The target was a WG repeat-containing protein, or possibly one domain of it. The binding site lay mainly on its β-strands, with contributions from nearby loops.

Target sequence: MTTMTCIYASNLLNDAAFNVDSEYQCYRDENKKVFVVDNNGFHIELQSGFTGVDGKSVWGVQDDKGTYHFKRN

Starting antibody Fv: VH: EVQLVQSGAEVKKPGDSLKISCKGSGYNYSIYNIGWVRQKPGKGLEWMGIIFPIISKERYSPSSLGQVSISVDKSISTAYLQWSSLKASDTAMYYCARTVNRRTRSGAETYMDYWGQGTLVTVSS VL: QSVLTQPPSVSAAPGQKVTISCSGSNSDMEKMGVSWYQQLPETAPKLLIYENNKRPSGIPDRFSGSKSGTSATLGITGLQTGDEADYYCGTYDGSKKTSVFGTGTKVTVL

Computed backbone of the complex, before any changes:
């Protein structure tokens, strides 16, 4: 297992799934999908191909609460 | 083969401490959660709480908060449920269950796919 | 406090079909998956259905599930005496961030 850092969140919530600048455990499952474990213990599937604030491709996820971007550590 | 093996039955008195265990095997322990479920005599299933081994954090139901402690030792793939002072109302069967809490592109998945055999705790004077 | 309400009991003759309802009082059931568990007498619960309608390996197709809005249903066709058990639905309460079980249904084979 490795870690990823949350580098962007579209909403800054007190009870957020991810906090910017925090590290999260990550892994790849048997089907090669990438997961991170959020602050609530949910295993969240990440997608590649999100565009970061610097214009570079990043890992991310978008749900009904917002958009989060991650970098590999 | 996935297995959750719980510690044996306990007969206790009010005021006693107790720590019961749930050992997982046959799977990658770190990528699954472990829930604890209580069943009082003649009653239904009651979710007590969960431990997230990958982040070493726990969460409790409102009725269990402050009443029990949930913990994990990842080095031996074992989760624990612990009381500092048992009450007669703690008499119940206690199950651990491997818990999936996942969000994918297809949606949210929440379920308990493998269960321990249960630990009967009897608290009487 | 989330409550998943089930009928206390249902019964039918061998070979018949029973259905068990599971009704939530909050909107999280609309968004979260519903699971179903069988508890045979004096045994641990066993997963029958996950994600509303999916069966784990080893569960026969006479067990089926569905969900519509805040209500979910477990169906058992070809009822057998070995199906006499308690059945529980389960889901996740997003507002409380807890799991919750239904009140349970005893299935009796006549």
């Amino acid at each position: 297992m490795t870690t990823m850092t949350c580098i962007y969140a579209s909403n800054l919530l007190n009870d957020a799934a991810f906090n910017v600048d925090s590290e999260y455990q990550c892994y790849r499952d048997e089907n090669k999908k990438v997961f991170v474990v959020d602050n609530n213990g949910f295993h969240i599937e990440l997608q590649s191909g999100f565009t970061g604030v610097d214009g570079k491709s990043v890992w991310g996820v978008q749900d009904d609460k917002g958009t989060y971007h991650f970098k590999r550590n | 083969e996935v297995q959750l093996v719980q510690s044996g039955a306990e007969v206790k008195k009010p005021g006693d401490s107790l720590k019961i265990s749930c050992k997982g095997s046959g799977y990658n322990y770190s990528i699954y959660n472990i829930g604890w479920v209580r069943q009082k005599p003649g009653k239904g299933l009651e979710w007590m709480g969960i431990i997230f081994p990958i982040i070493s954090k726990e969460r409790y139901s409102p009725s269990s908060l402050g009443q029990v402690s949930i913990s994990v030792d990842k080095s031996i793939s074992t989760a624990y449920l612990q009381w500092s002072s048992l009450k007669a109302s703690d008499t119940a069967m206690y199950y651990c269950a491997r818990t999936v809490n996942r969000r994918t592109r297809s949606g949210a998945e929440t379920y308990m796919d493998y269960w321990g055999q249960g630990t009967l705790v009897t608290v009487s004077s | 406090q989330s409550v998943l309400t089930q009928p206390p009991s249902v019964s039918a003759a061998p070979g018949q079909k029973v259905t068990i309802s599971c009704s939530g009082s909050n909107s999280d059931m609309e968004k979260m998956g519903v699971s179903w568990y069988q508890q045979l007498p004096e045994t641990a619960p066993k997963l029958l259905i996950y994600e509303n309608n999916k069966r784990p390996s080893g569960i026969p197709d006479r067990f089926s599930g569905s969900k519509s809005g805040t209500s979910a249903t477990l169906g058992i066709t070809g009822l057998q005496t070995g199906d006499e058990a308690d059945y529980y639905c389960g889901t996740y309460d997003g507002s409380k961030k807890t799991s919750v079980f239904g009140t349970g249904t005893k299935v009796t084979v006549l």

No experiments informed this work; all structures and binding effects were computational predictions. H: and L: mark the heavy and light chains, each numbered sequentially, and unprefixed residues belong to the target.

Initially, CDR-H3 formed backbone hydrogen bonds with H43 and E45, CDR-H1 and CDR-H2 met Y27, and both chains touched F42. Each round modified the best design so far and was judged against it.

Round 1 tested H:N28I + H:N101S + H:R105G. H:N28 had no stable contact, H:N101 touched F42 and paired backbones with H43, and H:R105 engaged E45 and Q47. The set was predicted to be strongly deleterious. No reliable pose emerged, leaving the cause unclear.

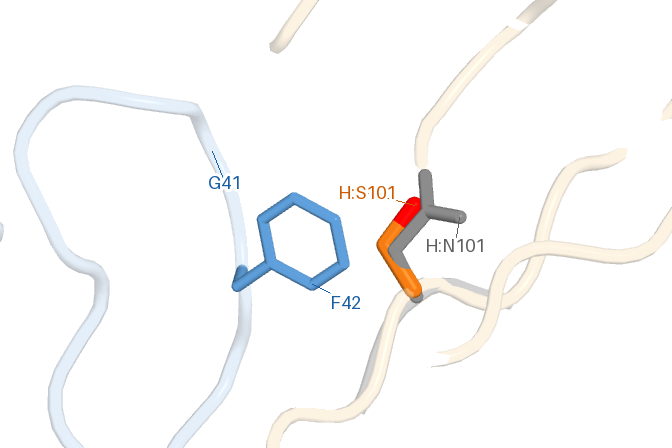
H:N101S near G41 and F42, with the old side chain gray, the new orange and the target blue. In every panel, a dashed line is a polar contact in that particular model; the text counts only contacts that most of the models share.

Round 2 tried H:N33Q + H:R102W + H:R105L. H:N33 grazed G41 and H43, H:R102 lay against F35 and H43, and H:R105 still met E45 and Q47. The prediction was again strongly deleterious. With no trustworthy pose, crowding by the larger glutamine or tryptophan remained conjecture.

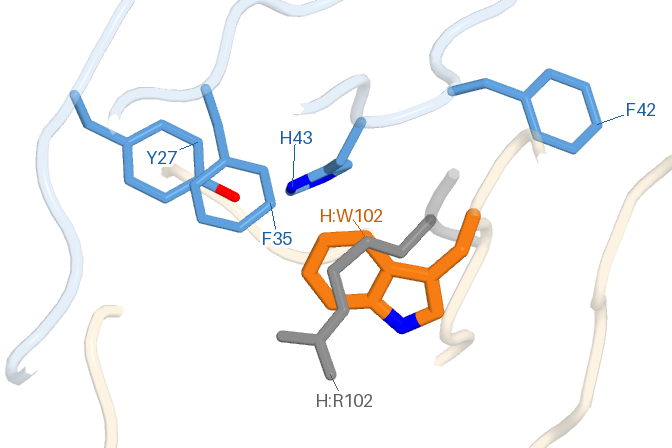
H:R102W with Y27, F35, F42 and H43.

In round 3, H:I31Y + H:T110W + L:K97H replaced contacts with Y27 and F42, along with the lysine's salt bridge to D15 and hydrogen bond to N40. These edits were predicted to be deleterious. Tyrosine kept Y27, but tryptophan lost F42, and histidine, shorter and mostly uncharged, only brushed the lysine's partners. These losses probably outweighed a new L:K31–D64 salt bridge.

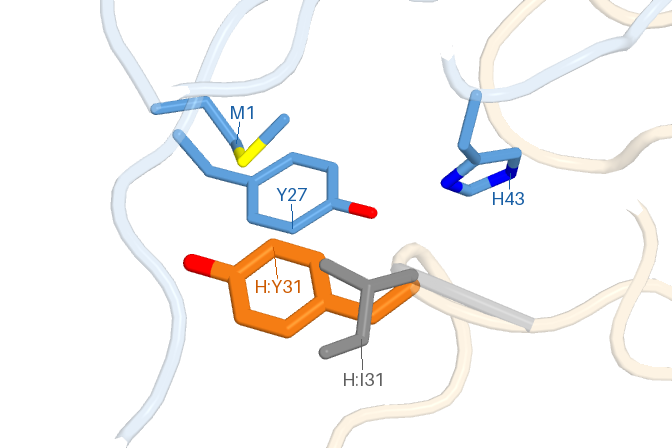
H:I31Y with M1, Y27 and H43.

Round 4 combined H:N33D + H:R105G + L:E30G. H:N33 skimmed G41 and H43, H:R105 engaged E45 and Q47, and L:E30 had no lasting partner. The combination was predicted to be beneficial and was carried forward. H:D33 pressed against H43 and hydrogen-bonded to it, while H:G105 grazed E45 and L:G30 stayed free. A carboxylate is a good acceptor for histidine, a plausible but unisolated source of the gain. Evidently H:R105G alone was not prohibitive.

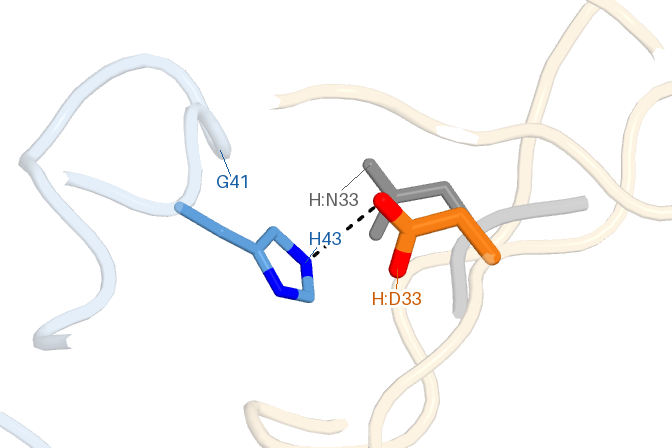
H:N33D beside G41 and H43.

Round 5 introduced H:I31T + H:T104H + L:K31N. H:I31 touched Y27 and D29, H:T104 touched F35 and E45, and L:K31 had no steady contact. The predicted effect was neutral. Threonine retained only Y27, and histidine left its predecessor's partners. New hydrogen bonds from CDR-H3 to D63 and D64 may have offset a lost backbone bond to E45.

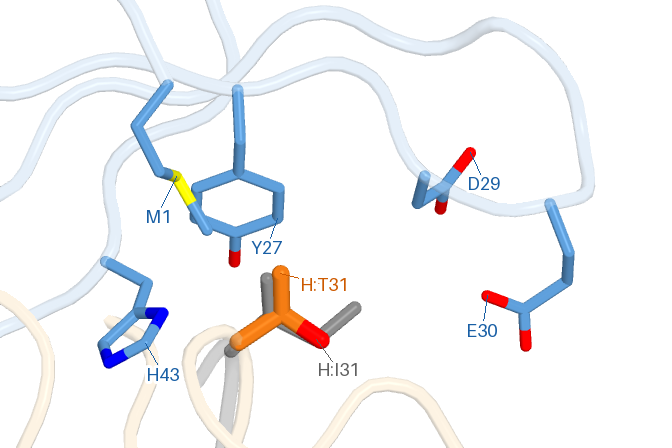
H:I31T with Y27, D29 and E30.

Round 6 made H:D33Q + H:F52H + L:K97N, altering the residues that met H43, G41 and the D15/N40 pair, respectively. A strongly deleterious effect was predicted. The pose was uncertain, as in the other design carrying H:Q33. This cast suspicion on the longer side chain, although other edits accompanied it both times.

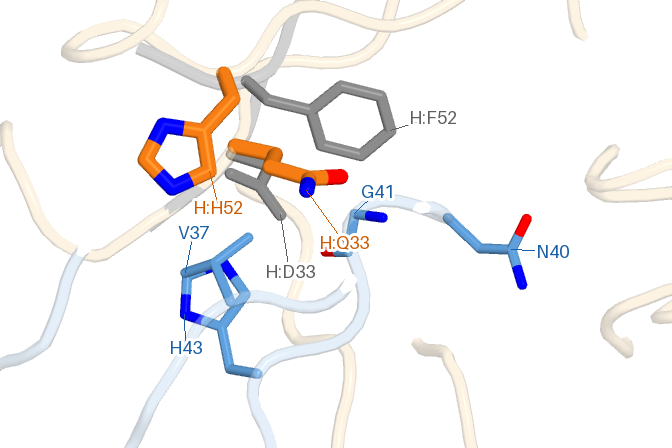
H:F52H + H:D33Q, overlaid on the earlier pose, near V37, N40, G41 and H43.

Round 7 tested H:I31L + H:F52Y + H:R103S. H:I31 met Y27 and D29, and H:F52 covered G41. H:R103 paired backbones with H43 and E45, touched I44 and formed salt bridges with D63 and D64. Together the edits were predicted to be deleterious. Leucine kept only Y27, and tyrosine stayed on G41. Serine preserved the backbone pairing but lost the other contacts, suggesting that side-chain reach mattered here.

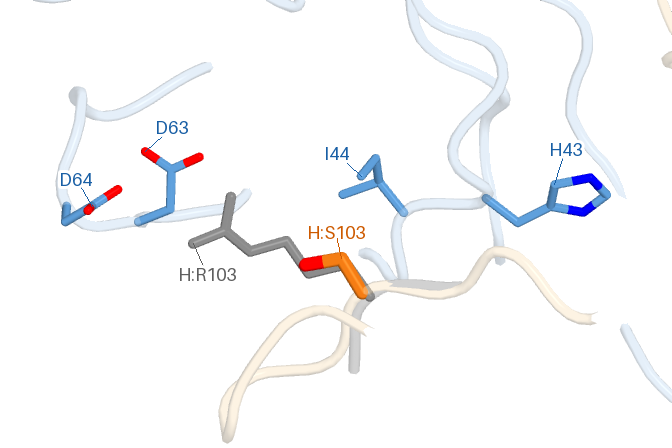
H:R103S with H43, I44, D63 and D64.

In round 8, H:I31Y + H:I54Y + H:N101V changed the Y27/D29 contact, an isoleucine nestled among M1, Q25, Y27 and V37, and an asparagine engaging G41, F42 and H43. The result was predicted to be strongly deleterious. H:Y31 added E30 and H:V101 kept F42 and H43, but H:Y54 lost every partner, while its neighbors lost G41 and V37. The ring was probably too bulky for that patch.

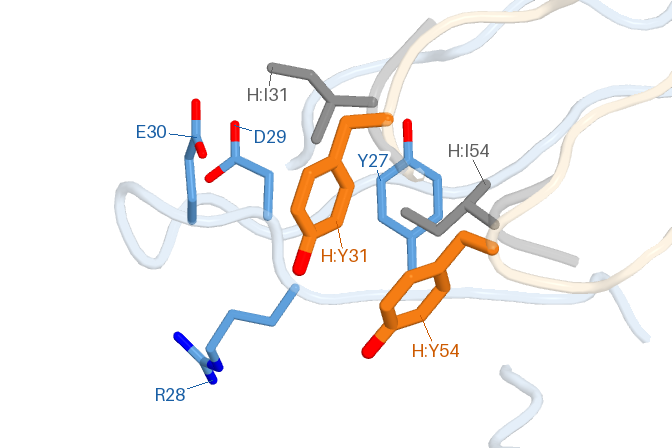
H:I31Y + H:I54Y near Y27, R28, D29 and E30, with the old binder overlaid on the new pose.

Round 9 paired H:F52I + H:A108P. The phenylalanine rested on G41, and the alanine had no persistent contact. This pair was predicted to be beneficial and became the best design so far. Isoleucine kept G41, and proline remained off the target. The contacts did not explain the gain, though proline may have stiffened CDR-H3.

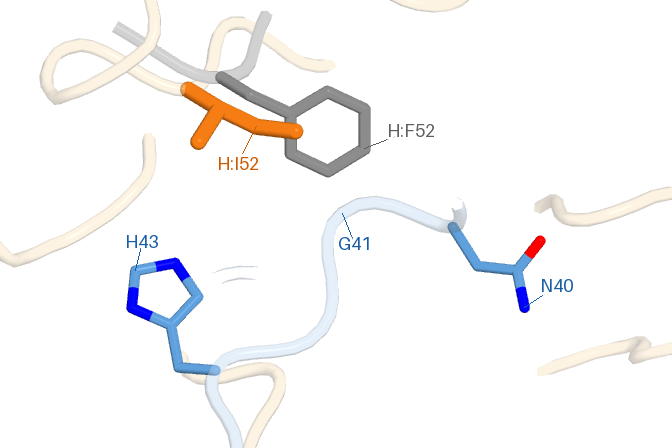
H:F52I with N40, G41 and H43.

Round 10 tried H:I54P + H:N101R + L:Y92E. H:I54 touched Y27, H:N101 met F42 and H43, and L:Y92 lay against F42. On balance the prediction was neutral. The pose shifted, and proline and glutamate lost the old contacts. Arginine's hydrogen bonds to the N40 and G41 backbone, plus new CDR-H1 bonds to Q25, may have compensated.

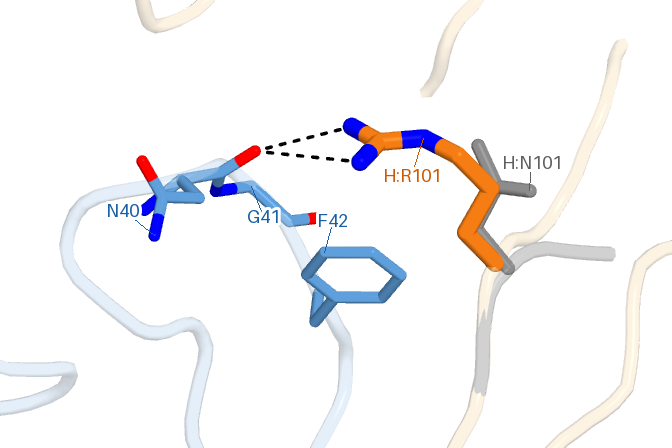
H:N101R beside N40, G41 and F42.

Round 11 brought H:N101S + H:R102I + H:S106G. H:N101 met F42 and H43, H:R102 leaned on F35 and H43, and H:S106 had no regular partner. This set was predicted to be deleterious. Serine retained the asparagine's contacts, but isoleucine lost F35, and the loop's hold on E45 loosened. The short, branched side chain may have been a poor substitute for arginine.

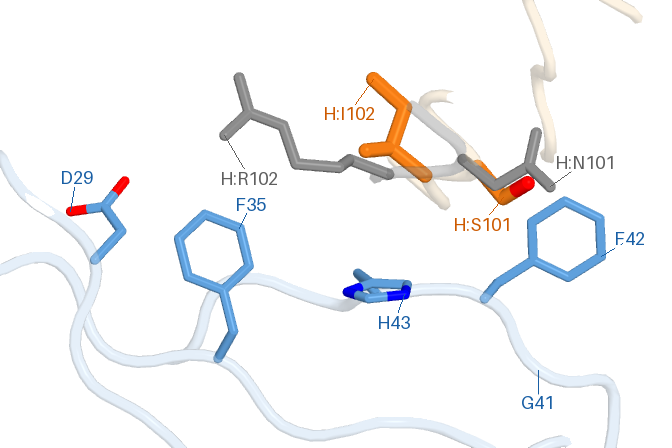
H:N101S + H:R102I with F35, G41, F42 and H43.

In round 12, H:R59H + H:R102K + H:T104V replaced a hydrogen bond donor to the N40 backbone and two residues touching F35, one also meeting H43 and the other E45. The edits were predicted to be neutral. Histidine and valine disengaged, while lysine, long and flexible like arginine, kept F35. New contacts elsewhere with D38, G41 and F42 perhaps balanced the losses.

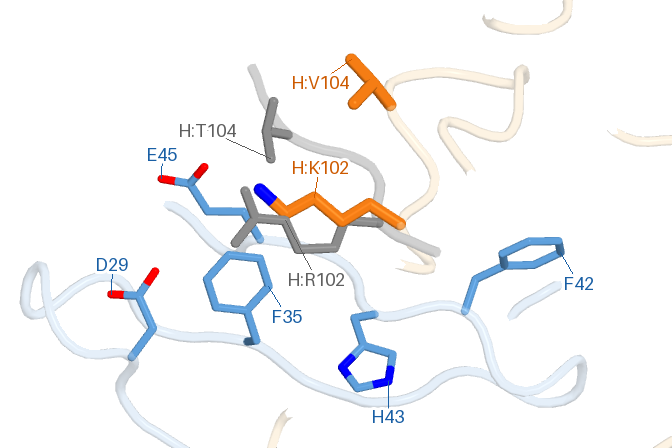
H:R102K + H:T104V with F35, F42, H43 and E45.

Round 13 tested H:I54V + H:N101S, where isoleucine touched Y27 and asparagine met F42 and H43. A neutral effect was predicted. Valine reached M1, Y27 and V37, and serine kept the old contacts. However, H:R103 lost its backbone bonds to H43 and E45, possibly cancelling any gain in packing.

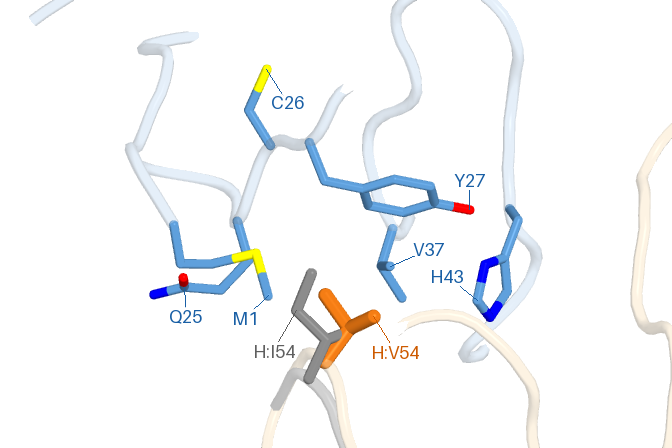
H:I54V among M1, Q25, Y27 and V37.

Round 14 combined H:I54V + H:R59Q + H:R103Y. H:I54 touched Y27, H:R59 bonded to the N40 backbone, and H:R103 met I44 while pairing with H43 and E45. The trio was predicted to be beneficial and was kept. Valine contacted M1, Q25, Y27 and V37, glutamine preserved the N40 bond, and tyrosine added F42 to the arginine's contacts. Broader packing with the backbone pairing intact was a likely reason.

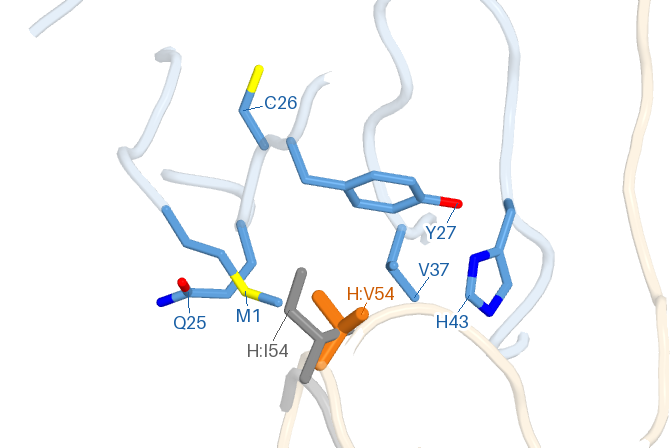
H:I54V with M1, Q25, Y27 and V37.

Round 15 made H:S30A + H:V100I + H:Y103R. H:S30 grazed M1, H:V100 had no stable contact, and H:Y103 touched F42 and I44 alongside its backbone pairing. The predicted outcome was neutral. Only the F42 contact disappeared, suggesting that either large side chain served and that tyrosine alone had not produced the preceding gain.

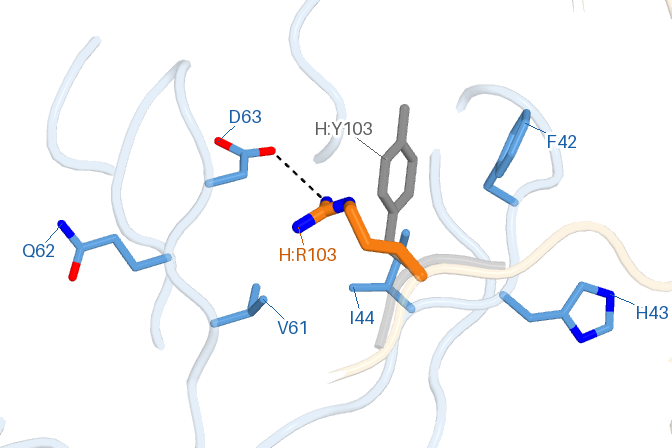
H:Y103R with F42, H43 and I44.

Round 16 paired H:I55L + H:N101H. The isoleucine lay against Q25 and V37, and the asparagine met F42 and H43. These edits were predicted to be strongly deleterious. Both replacements kept their contacts, yet H:Y103 lost F42, and H:T104 lost F35 and E45. A disturbance along CDR-H3 was plausible, but neither edit could be singled out.

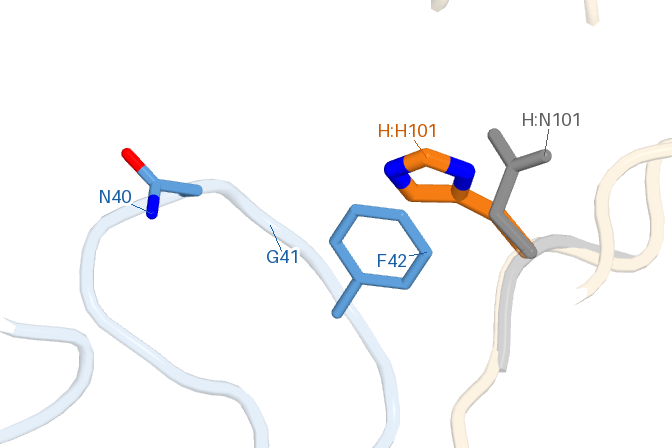
H:N101H near N40, G41 and F42.

The best design overall came from round 14 and carried H:N33D + H:F52I + H:I54V + H:R59Q + H:R103Y + H:R105G + H:A108P + L:E30G. It was predicted to be far better than the start, with a confidently modelled interface.

Final sequence: VH: EVQLVQSGAEVKKPGDSLKISCKGSGYNYSIYDIGWVRQKPGKGLEWMGIIIPVISKEQYSPSSLGQVSISVDKSISTAYLQWSSLKASDTAMYYCARTVNRYTGSGPETYMDYWGQGTLVTVSS VL: QSVLTQPPSVSAAPGQKVTISCSGSNSDMGKMGVSWYQQLPETAPKLLIYENNKRPSGIPDRFSGSKSGTSATLGITGLQTGDEADYYCGTYDGSKKTSVFGTGTKVTVL

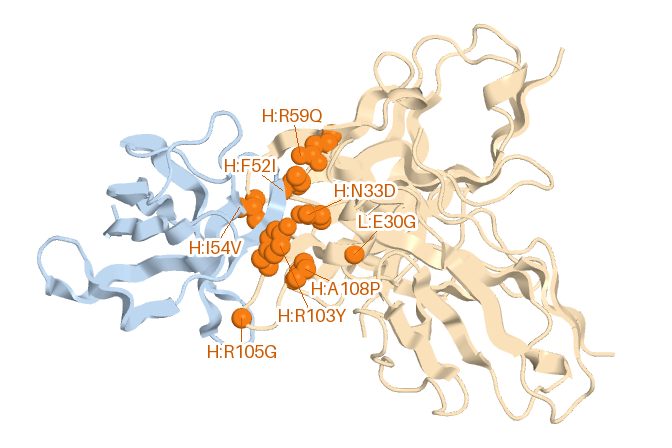
The final complex, with the target pale blue, the binder pale orange and changed side chains as orange spheres.

For this target, the predictions favored CDR-H3 backbone pairing with H43 and E45, supported by a long side chain at H:102 against F35 and tyrosine or arginine at H:103 against I44. They favored aspartate at H:33 for H43 and compact aliphatic residues at H:52, H:54 and H:55 over G41, Y27 and V37. The best design also kept H:I31 on Y27, surrounded F42 with residues including H:N101 and L:Y92, and offered N40 hydrogen bonds from H:Q59 and L:K97.

Disfavored combinations included those with glutamine at H:33, tyrosine at H:54, tryptophan or isoleucine at H:102, serine at H:103, valine or histidine at H:101, or a replacement for L:K97. Because edits always came in groups, these preferences remained inferences.